The starting design was a 73-residue helical minibinder that lay against its target, an SRPBCC family protein from Alphaproteobacteria, mainly along its first helix. All structures and binding outcomes described here were computed predictions, not measurements.

Target sequence: MNEFATLLEPGTVRLERMLPASIDTVWLYLTDSEKRGTWLGRGEMELHLGGKVEHLFDHATLSATPEDVPEKYKKYDCTTELLGTITAIDPPRLLAYTWNEGEAPDSEVMFELEPKGDMTLLTITHRKLPNRETIIGVSAGWHVHVGIMIQVLEGKNPPPFWGAFMPMEAEYEKRLP

Starting binder sequence: GRTLGYYEFLYASAIAIAALREVLEENPDYREEDLPALVDRTVERYRDKYEPEGMDLDRLRRRLRAVAERALR

On helix 1, the binder's Tyr6 hydrogen-bonded to the target's Trp99, and Tyr7 sat among the target's His59, Tyr73, Phe161, Trp162 and Phe165. The binder's Tyr11 hydrogen-bonded to that same histidine and leaned on the target's Tyr76, which Tyr50 reached from helix 2. Farther out, the binder's Arg21 and Arg59 formed salt bridges with the target's Glu81 and Glu103, respectively. Each mutant was made from, and compared with, the best design so far, called the incumbent.

## Mutant 1

Y6F, E8Q, L10M and A66R were tried together, and predicted binding dropped. The mutant could not be placed reliably, so its contacts were unknown. Phenylalanine lacks the hydroxyl with which Tyr6 could bond to the target's Trp99, a possible cost, though the other mutations may have contributed.

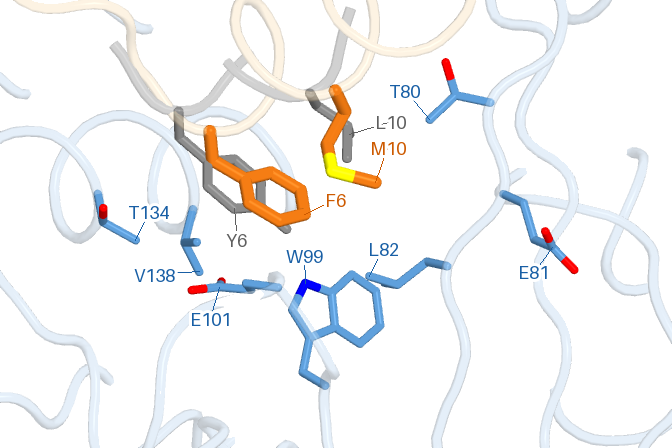
Y6F and L10M near the target's Thr80, Trp99 and Val138, with old side chains gray, new ones orange and target residues blue. Only one of the repeated predictions is pictured each time, with dashes for its possible hydrogen bonds; the discussion ignores those that don't recur across predictions.

## Mutant 2

Compared with the incumbent, the binder carrying E8D, L10F, A14S and P52G showed a loss of predicted affinity. Its position on the target was uncertain. Glu8 had rested against the target's Lys72 and Tyr73, and Leu10 against its Thr80; a shorter acid or a bulkier ring may have fitted less well.

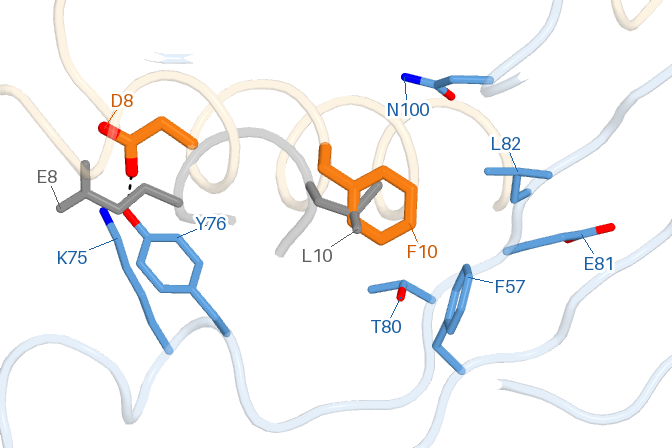
L10F and E8D with the target's Lys75, Tyr76, Thr80 and Leu82.

## Mutant 3

The combination of Y11E, Y50E, R62F and R70N was computed to bind worse than the incumbent. No dependable binding arrangement emerged. Both tyrosines had lain against the target's Tyr76, and glutamates would offer that ring charge in place of aromatic surface. Arg70, beside the target's Lys52 and Leu83, was also shortened, so the cause remained open.

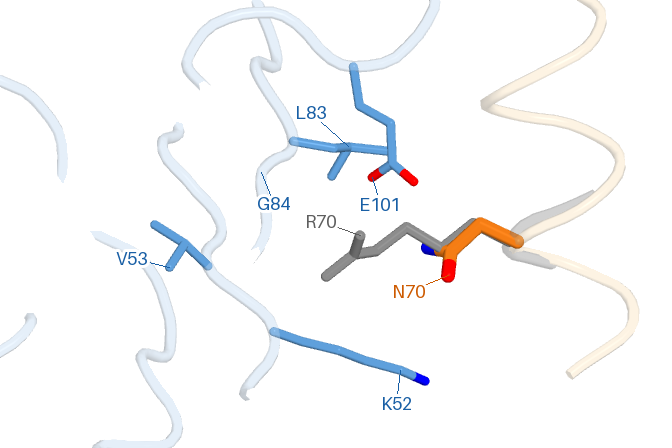
R70N near the target's Lys52 and Leu83, with the mutant laid onto the earlier pose.

## Mutant 4

With E8D and R59M, modelled binding deteriorated relative to the incumbent. The mutant's placement was again unresolved. Neutral methionine could not reproduce the salt bridge from Arg59 to the target's Glu103, although the shortening of Glu8 might also have mattered.

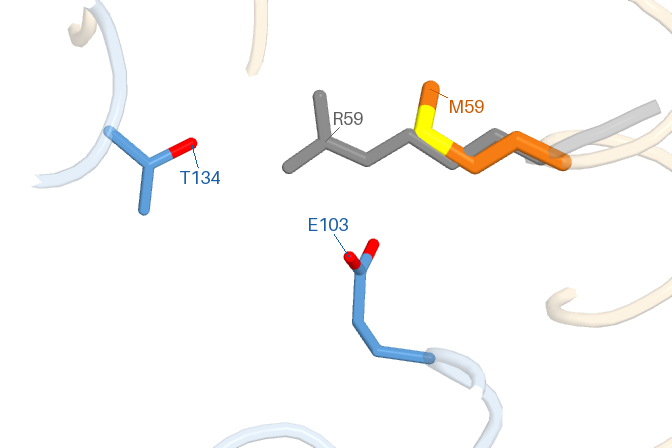
R59M near the target's Glu103 and Thr134, with the mutant laid onto the earlier pose.

## Mutant 5

Here Y7R and A14L lowered predicted binding. Without a trustworthy pose, only the old contacts offered clues. Tyr7 had occupied a largely aromatic pocket, where a charged arginine would probably be costly to bury. Leucine may also have crowded the target's Cys78 to Thr80, which Ala14 had only grazed.

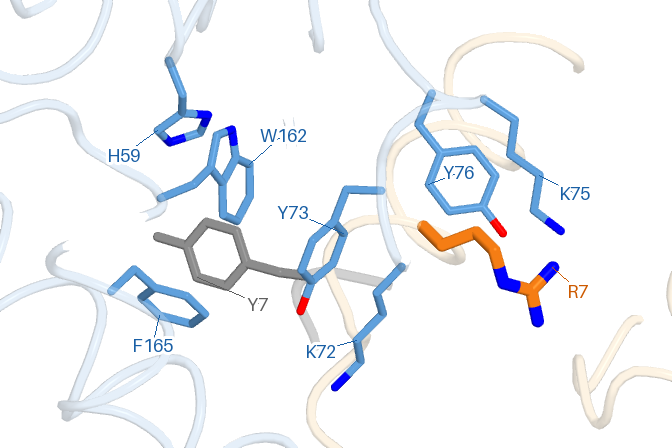
Y7R among the target's His59, Tyr73, Trp162 and Phe165, with the mutant laid onto the earlier pose.

## Mutant 6

Y6E, Y7M, L10I and A66L were tested next, and binding fell in the model. No clear docking position was found. The mutant lacked both the ring beside the target's Thr134 and Val138 and the ring in the aromatic pocket, plausibly too much for the interface to spare.

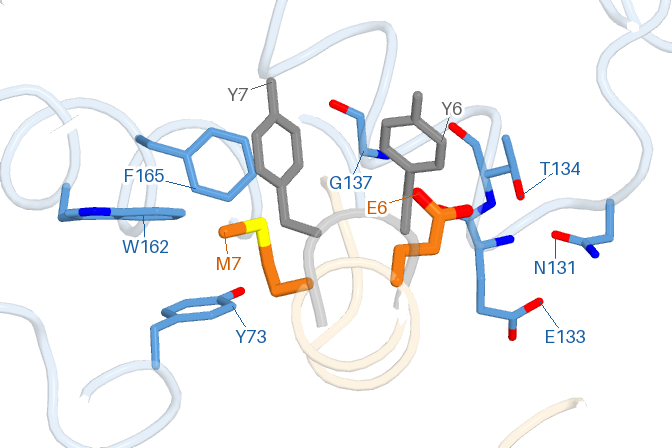
Y7M and Y6E near the target's Tyr73, Thr134 and Trp162, with the mutant laid onto the earlier pose.

## Mutant 7

Against the incumbent, the binder carrying A18K and E25R showed a large gain in predicted affinity. Neither position touched the target steadily before or after, so direct contacts did not explain it. Elsewhere on helix 1, Leu10 exchanged packing against the target's Thr80 for a backbone hydrogen bond to it, Ala14 settled against that threonine, and Ile17 met the target's Glu81. Added positive charge may have suited the acidic residues in that region. Both mutations were carried forward.

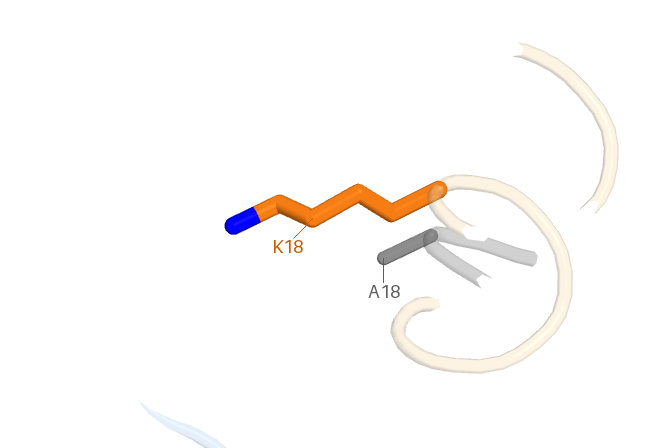
A18K, with no target residue close enough to be drawn.

## Mutant 8

The pair A37E and R73D was computed to bind better than the incumbent. Position 37 stayed clear of the target. Arg73 had only brushed the target's Lys52, a like charge, whereas Asp73 formed a salt bridge with it. That attraction was a plausible explanation, though it was not tested alone. This mutant became the incumbent.

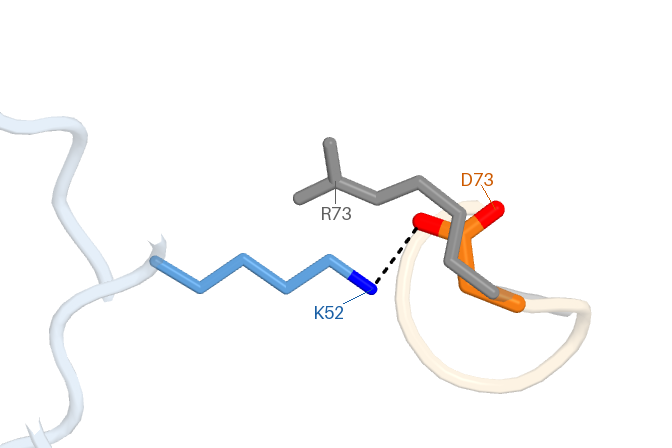
R73D beside the target's Lys52.

## Mutant 9

With T3H and R21E, predicted binding declined. His3 made a hydrogen bond to the target's Glu133, which Thr3 had scarcely reached. However, Glu21 put a negative charge beside the target's Glu81, where Arg21 had formed a salt bridge. The repulsion probably outweighed the new bond.

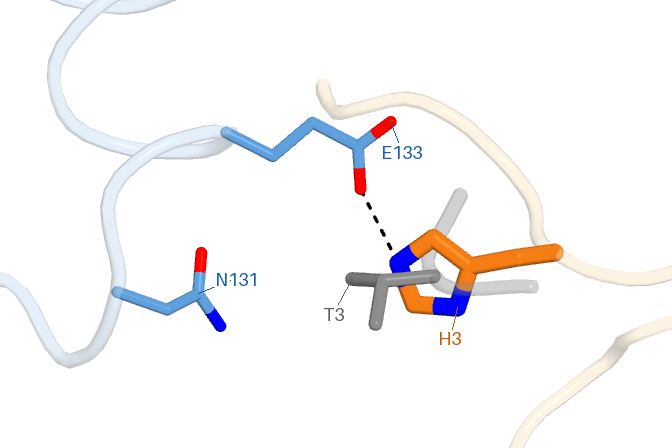
T3H near the target's Asn131 and Glu133.

## Mutant 10

Here Y11R and R59M sharply lowered modelled binding. Arg11 still reached the target's Tyr76 and Trp162, but lost the tyrosine's hydrogen bond to His59 and its contacts with Cys78 and Thr80. Met59 still touched the target's Glu103, but gave up the arginine's salt bridges to it and to Glu101. Either loss could have been important.

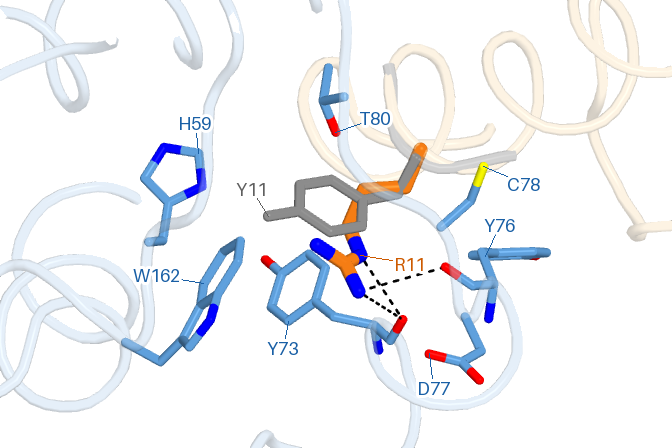
Y11R among the target's His59, Tyr73, Tyr76 and Trp162.

## Mutant 11

A16P, A19H, N27D and D73R were tried together, and predicted binding rose. The first three positions made no lasting contact with the target, and restoring Arg73 removed the salt bridge to the target's Lys52, so that bridge was evidently dispensable. Elsewhere, the binder's Glu8 regained contact with the target's Tyr73, Lys18 hydrogen-bonded to the backbone of the target's Thr79, and Glu53 bonded to the target's Tyr76. Proline tends to bend helices and may have reseated helix 1, but no single mutation could be credited. All four were kept.

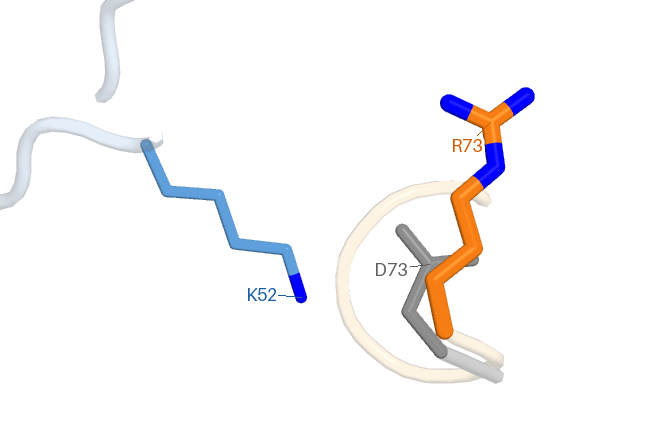
D73R beside the target's Lys52.

## Mutant 12

In comparison with the incumbent, the binder carrying Y7N and R59G showed a large loss of predicted affinity. Of the pocket residues that had surrounded Tyr7, the small, polar Asn7 reached only the target's Tyr73. Gly59 lost all of the arginine's hold on the target's Glu101 to Glu103. New contacts from the binder's Arg63 and Arg70 apparently did not compensate.

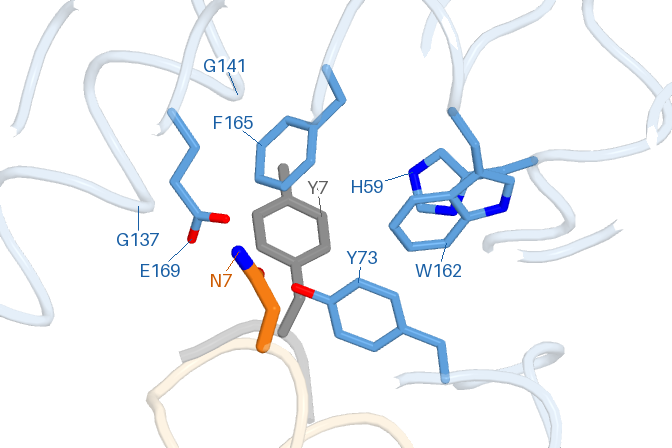
Y7N with the target's His59, Tyr73, Trp162 and Phe165.

## Mutant 13

Y7F with E8Q was computed to bind far worse than the incumbent. Phe7 stayed in the pocket and touched the target's Gly141, but no longer met its Phe161 or Trp162. Gln8 kept the glutamate's contacts with the target's Lys72 and Tyr73, without the charge that complements lysine. The hydroxyl, the charge or both may have mattered, although both substitutions were conservative.

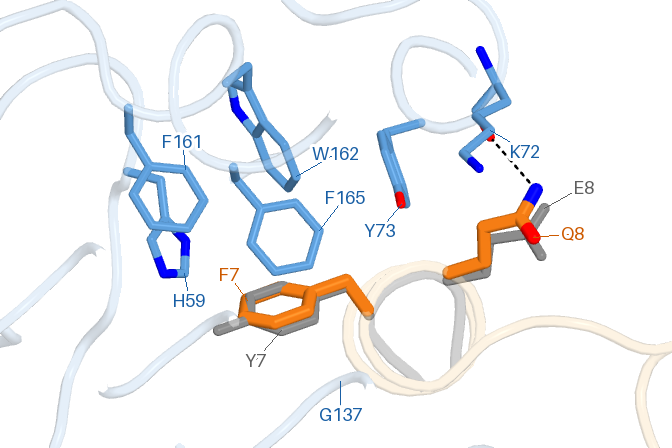
Y7F and E8Q near the target's Lys72, Tyr73, Phe161 and Trp162.

## Mutant 14

With L10E and A12Y, modelled binding deteriorated greatly. Glu10 hydrogen-bonded to the target's Asn100, but lost the leucine's backbone bond to Thr80 and its contact with Glu101, an unpromising neighbour for another acid. Tyr12 touched the target's Tyr76 as alanine had, yet the binder's Glu53 lost its bond to that residue, perhaps displaced by the added bulk.

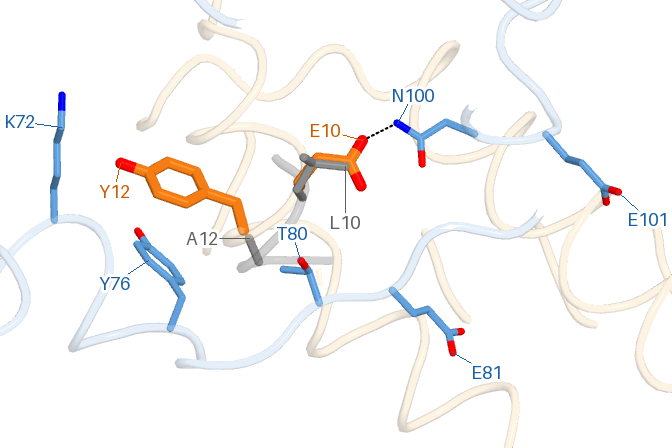
L10E and A12Y near the target's Tyr76, Thr80, Asn100 and Glu101.

## Mutant 15

Here Y6N, E8Y, Y11N and A14H reduced predicted binding steeply. The mutant had no credible pose. Tyr6 had bonded to the target's Trp99 and Glu101, while Tyr11 had spanned its His59, Tyr76 to Thr80, and Trp162. Asparagines were probably too short to replace them, and histidine may have crowded the spot where Ala14 met the target's Thr80.

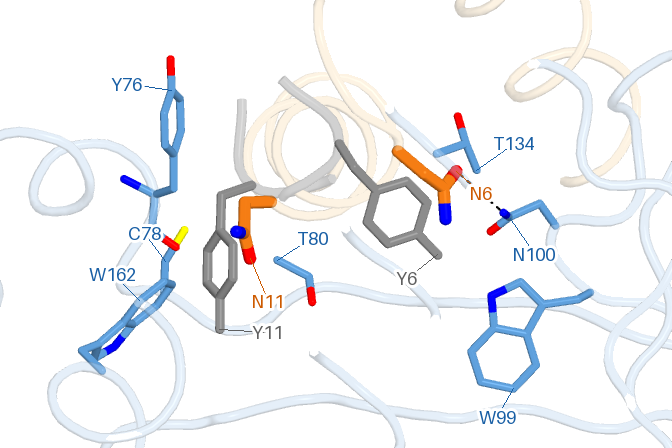
Y11N and Y6N near the target's Tyr76, Thr80, Trp99 and Trp162.

## Mutant 16

R62H and R70N were tested, and binding dropped in the model. His62 replaced the arginine's bond to the backbone of the target's Gly102 with bonds to Asn100, Asp106 and the Glu103 backbone. Asn70 retained only the target's Leu83, losing Lys52 and hydrogen bonds to Gly84 and Thr85. The binder's Arg59 also lost its salt bridge to the target's Glu101. Reduced reach and less positive charge beside an acidic loop may have outweighed the new bonds.

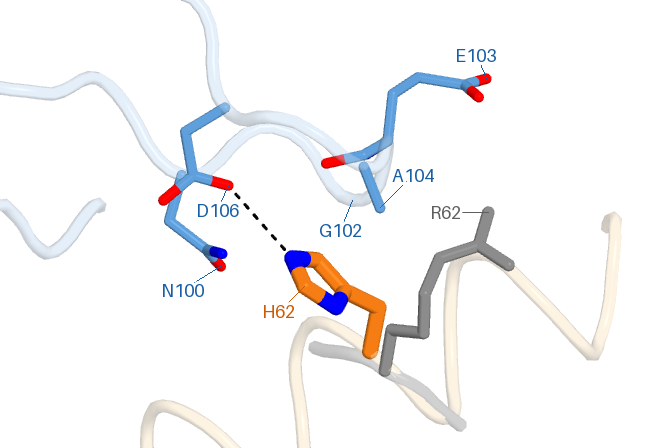
R62H beside the target's Asn100, Gly102, Glu103 and Asp106.

## Mutant 17

Relative to the incumbent, the binder carrying Y6F, Y7S, A12G and R62H showed a large loss of predicted affinity. The binder shifted on the target, and Ser7, Gly12 and His62 made no consistent contact. Phe6 lay against the target's Phe57, Leu82 and Trp99, without the tyrosine's hydrogen bonds. Emptying the aromatic pocket may have let helix 1 slide, though no mutation was isolated.

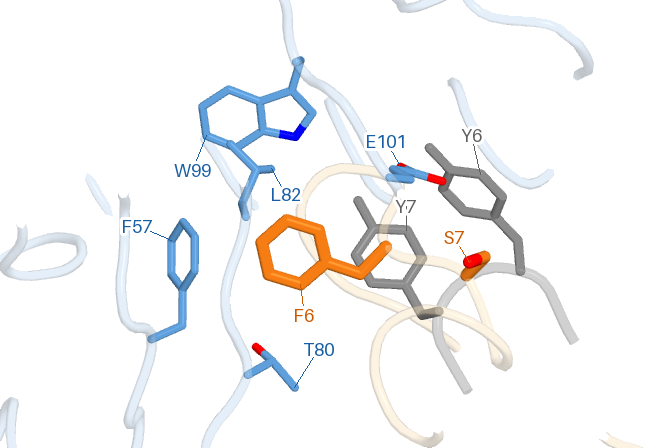
Y6F and Y7S with the target's Phe57, Leu82 and Trp99, with the old binder laid onto the new pose.

## The final design

The best design was mutant 11, which had a confidently modelled interface and was predicted to bind far better than the start. It carried A16P, A18K, A19H, E25R, N27D and A37E, with position 73 back to arginine. Of the changed residues, only Lys18 contacted the target steadily, bonding to its Thr79 and forming a salt bridge with its Asp77.

Final binder sequence: GRTLGYYEFLYASAIPIKHLREVLREDPDYREEDLPELVDRTVERYRDKYEPEGMDLDRLRRRLRAVAERALR

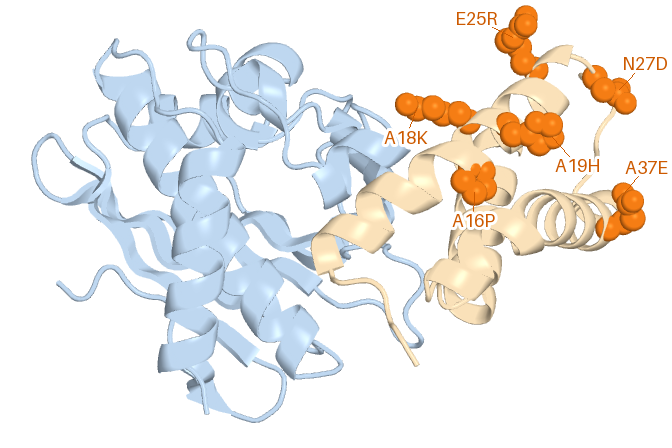
The whole final complex, with the target pale blue, the binder pale orange and side chains that differ from the start shown as orange spheres.

Because mutations always came in groups, the preferences at individual positions remained inferences. The predictions favored a core of tyrosines on helix 1: Tyr6 bonding to the target's Trp99 and Glu101, Tyr7 filling the aromatic pocket, and Tyr11 linking the target's His59 to its Tyr76. Around these, they favored glutamate at binder position 8, leucine at 10 and compact alanines at 12 and 14.

At the rim, the predictions favored long, positive side chains: Lys18 and Arg21 facing the target's Asp77 and Glu81, Arg59 and Arg62 along its acidic loop from Glu101 to Ala104, and Arg70 reaching its Leu83 to Thr85. They disfavored replacing the core tyrosines, even with phenylalanine where that was tried, shortening those arginines, or placing acids beside the target's Glu81 and Glu101. The gains all came from changes outside the core, which left the tyrosines and their main contacts intact.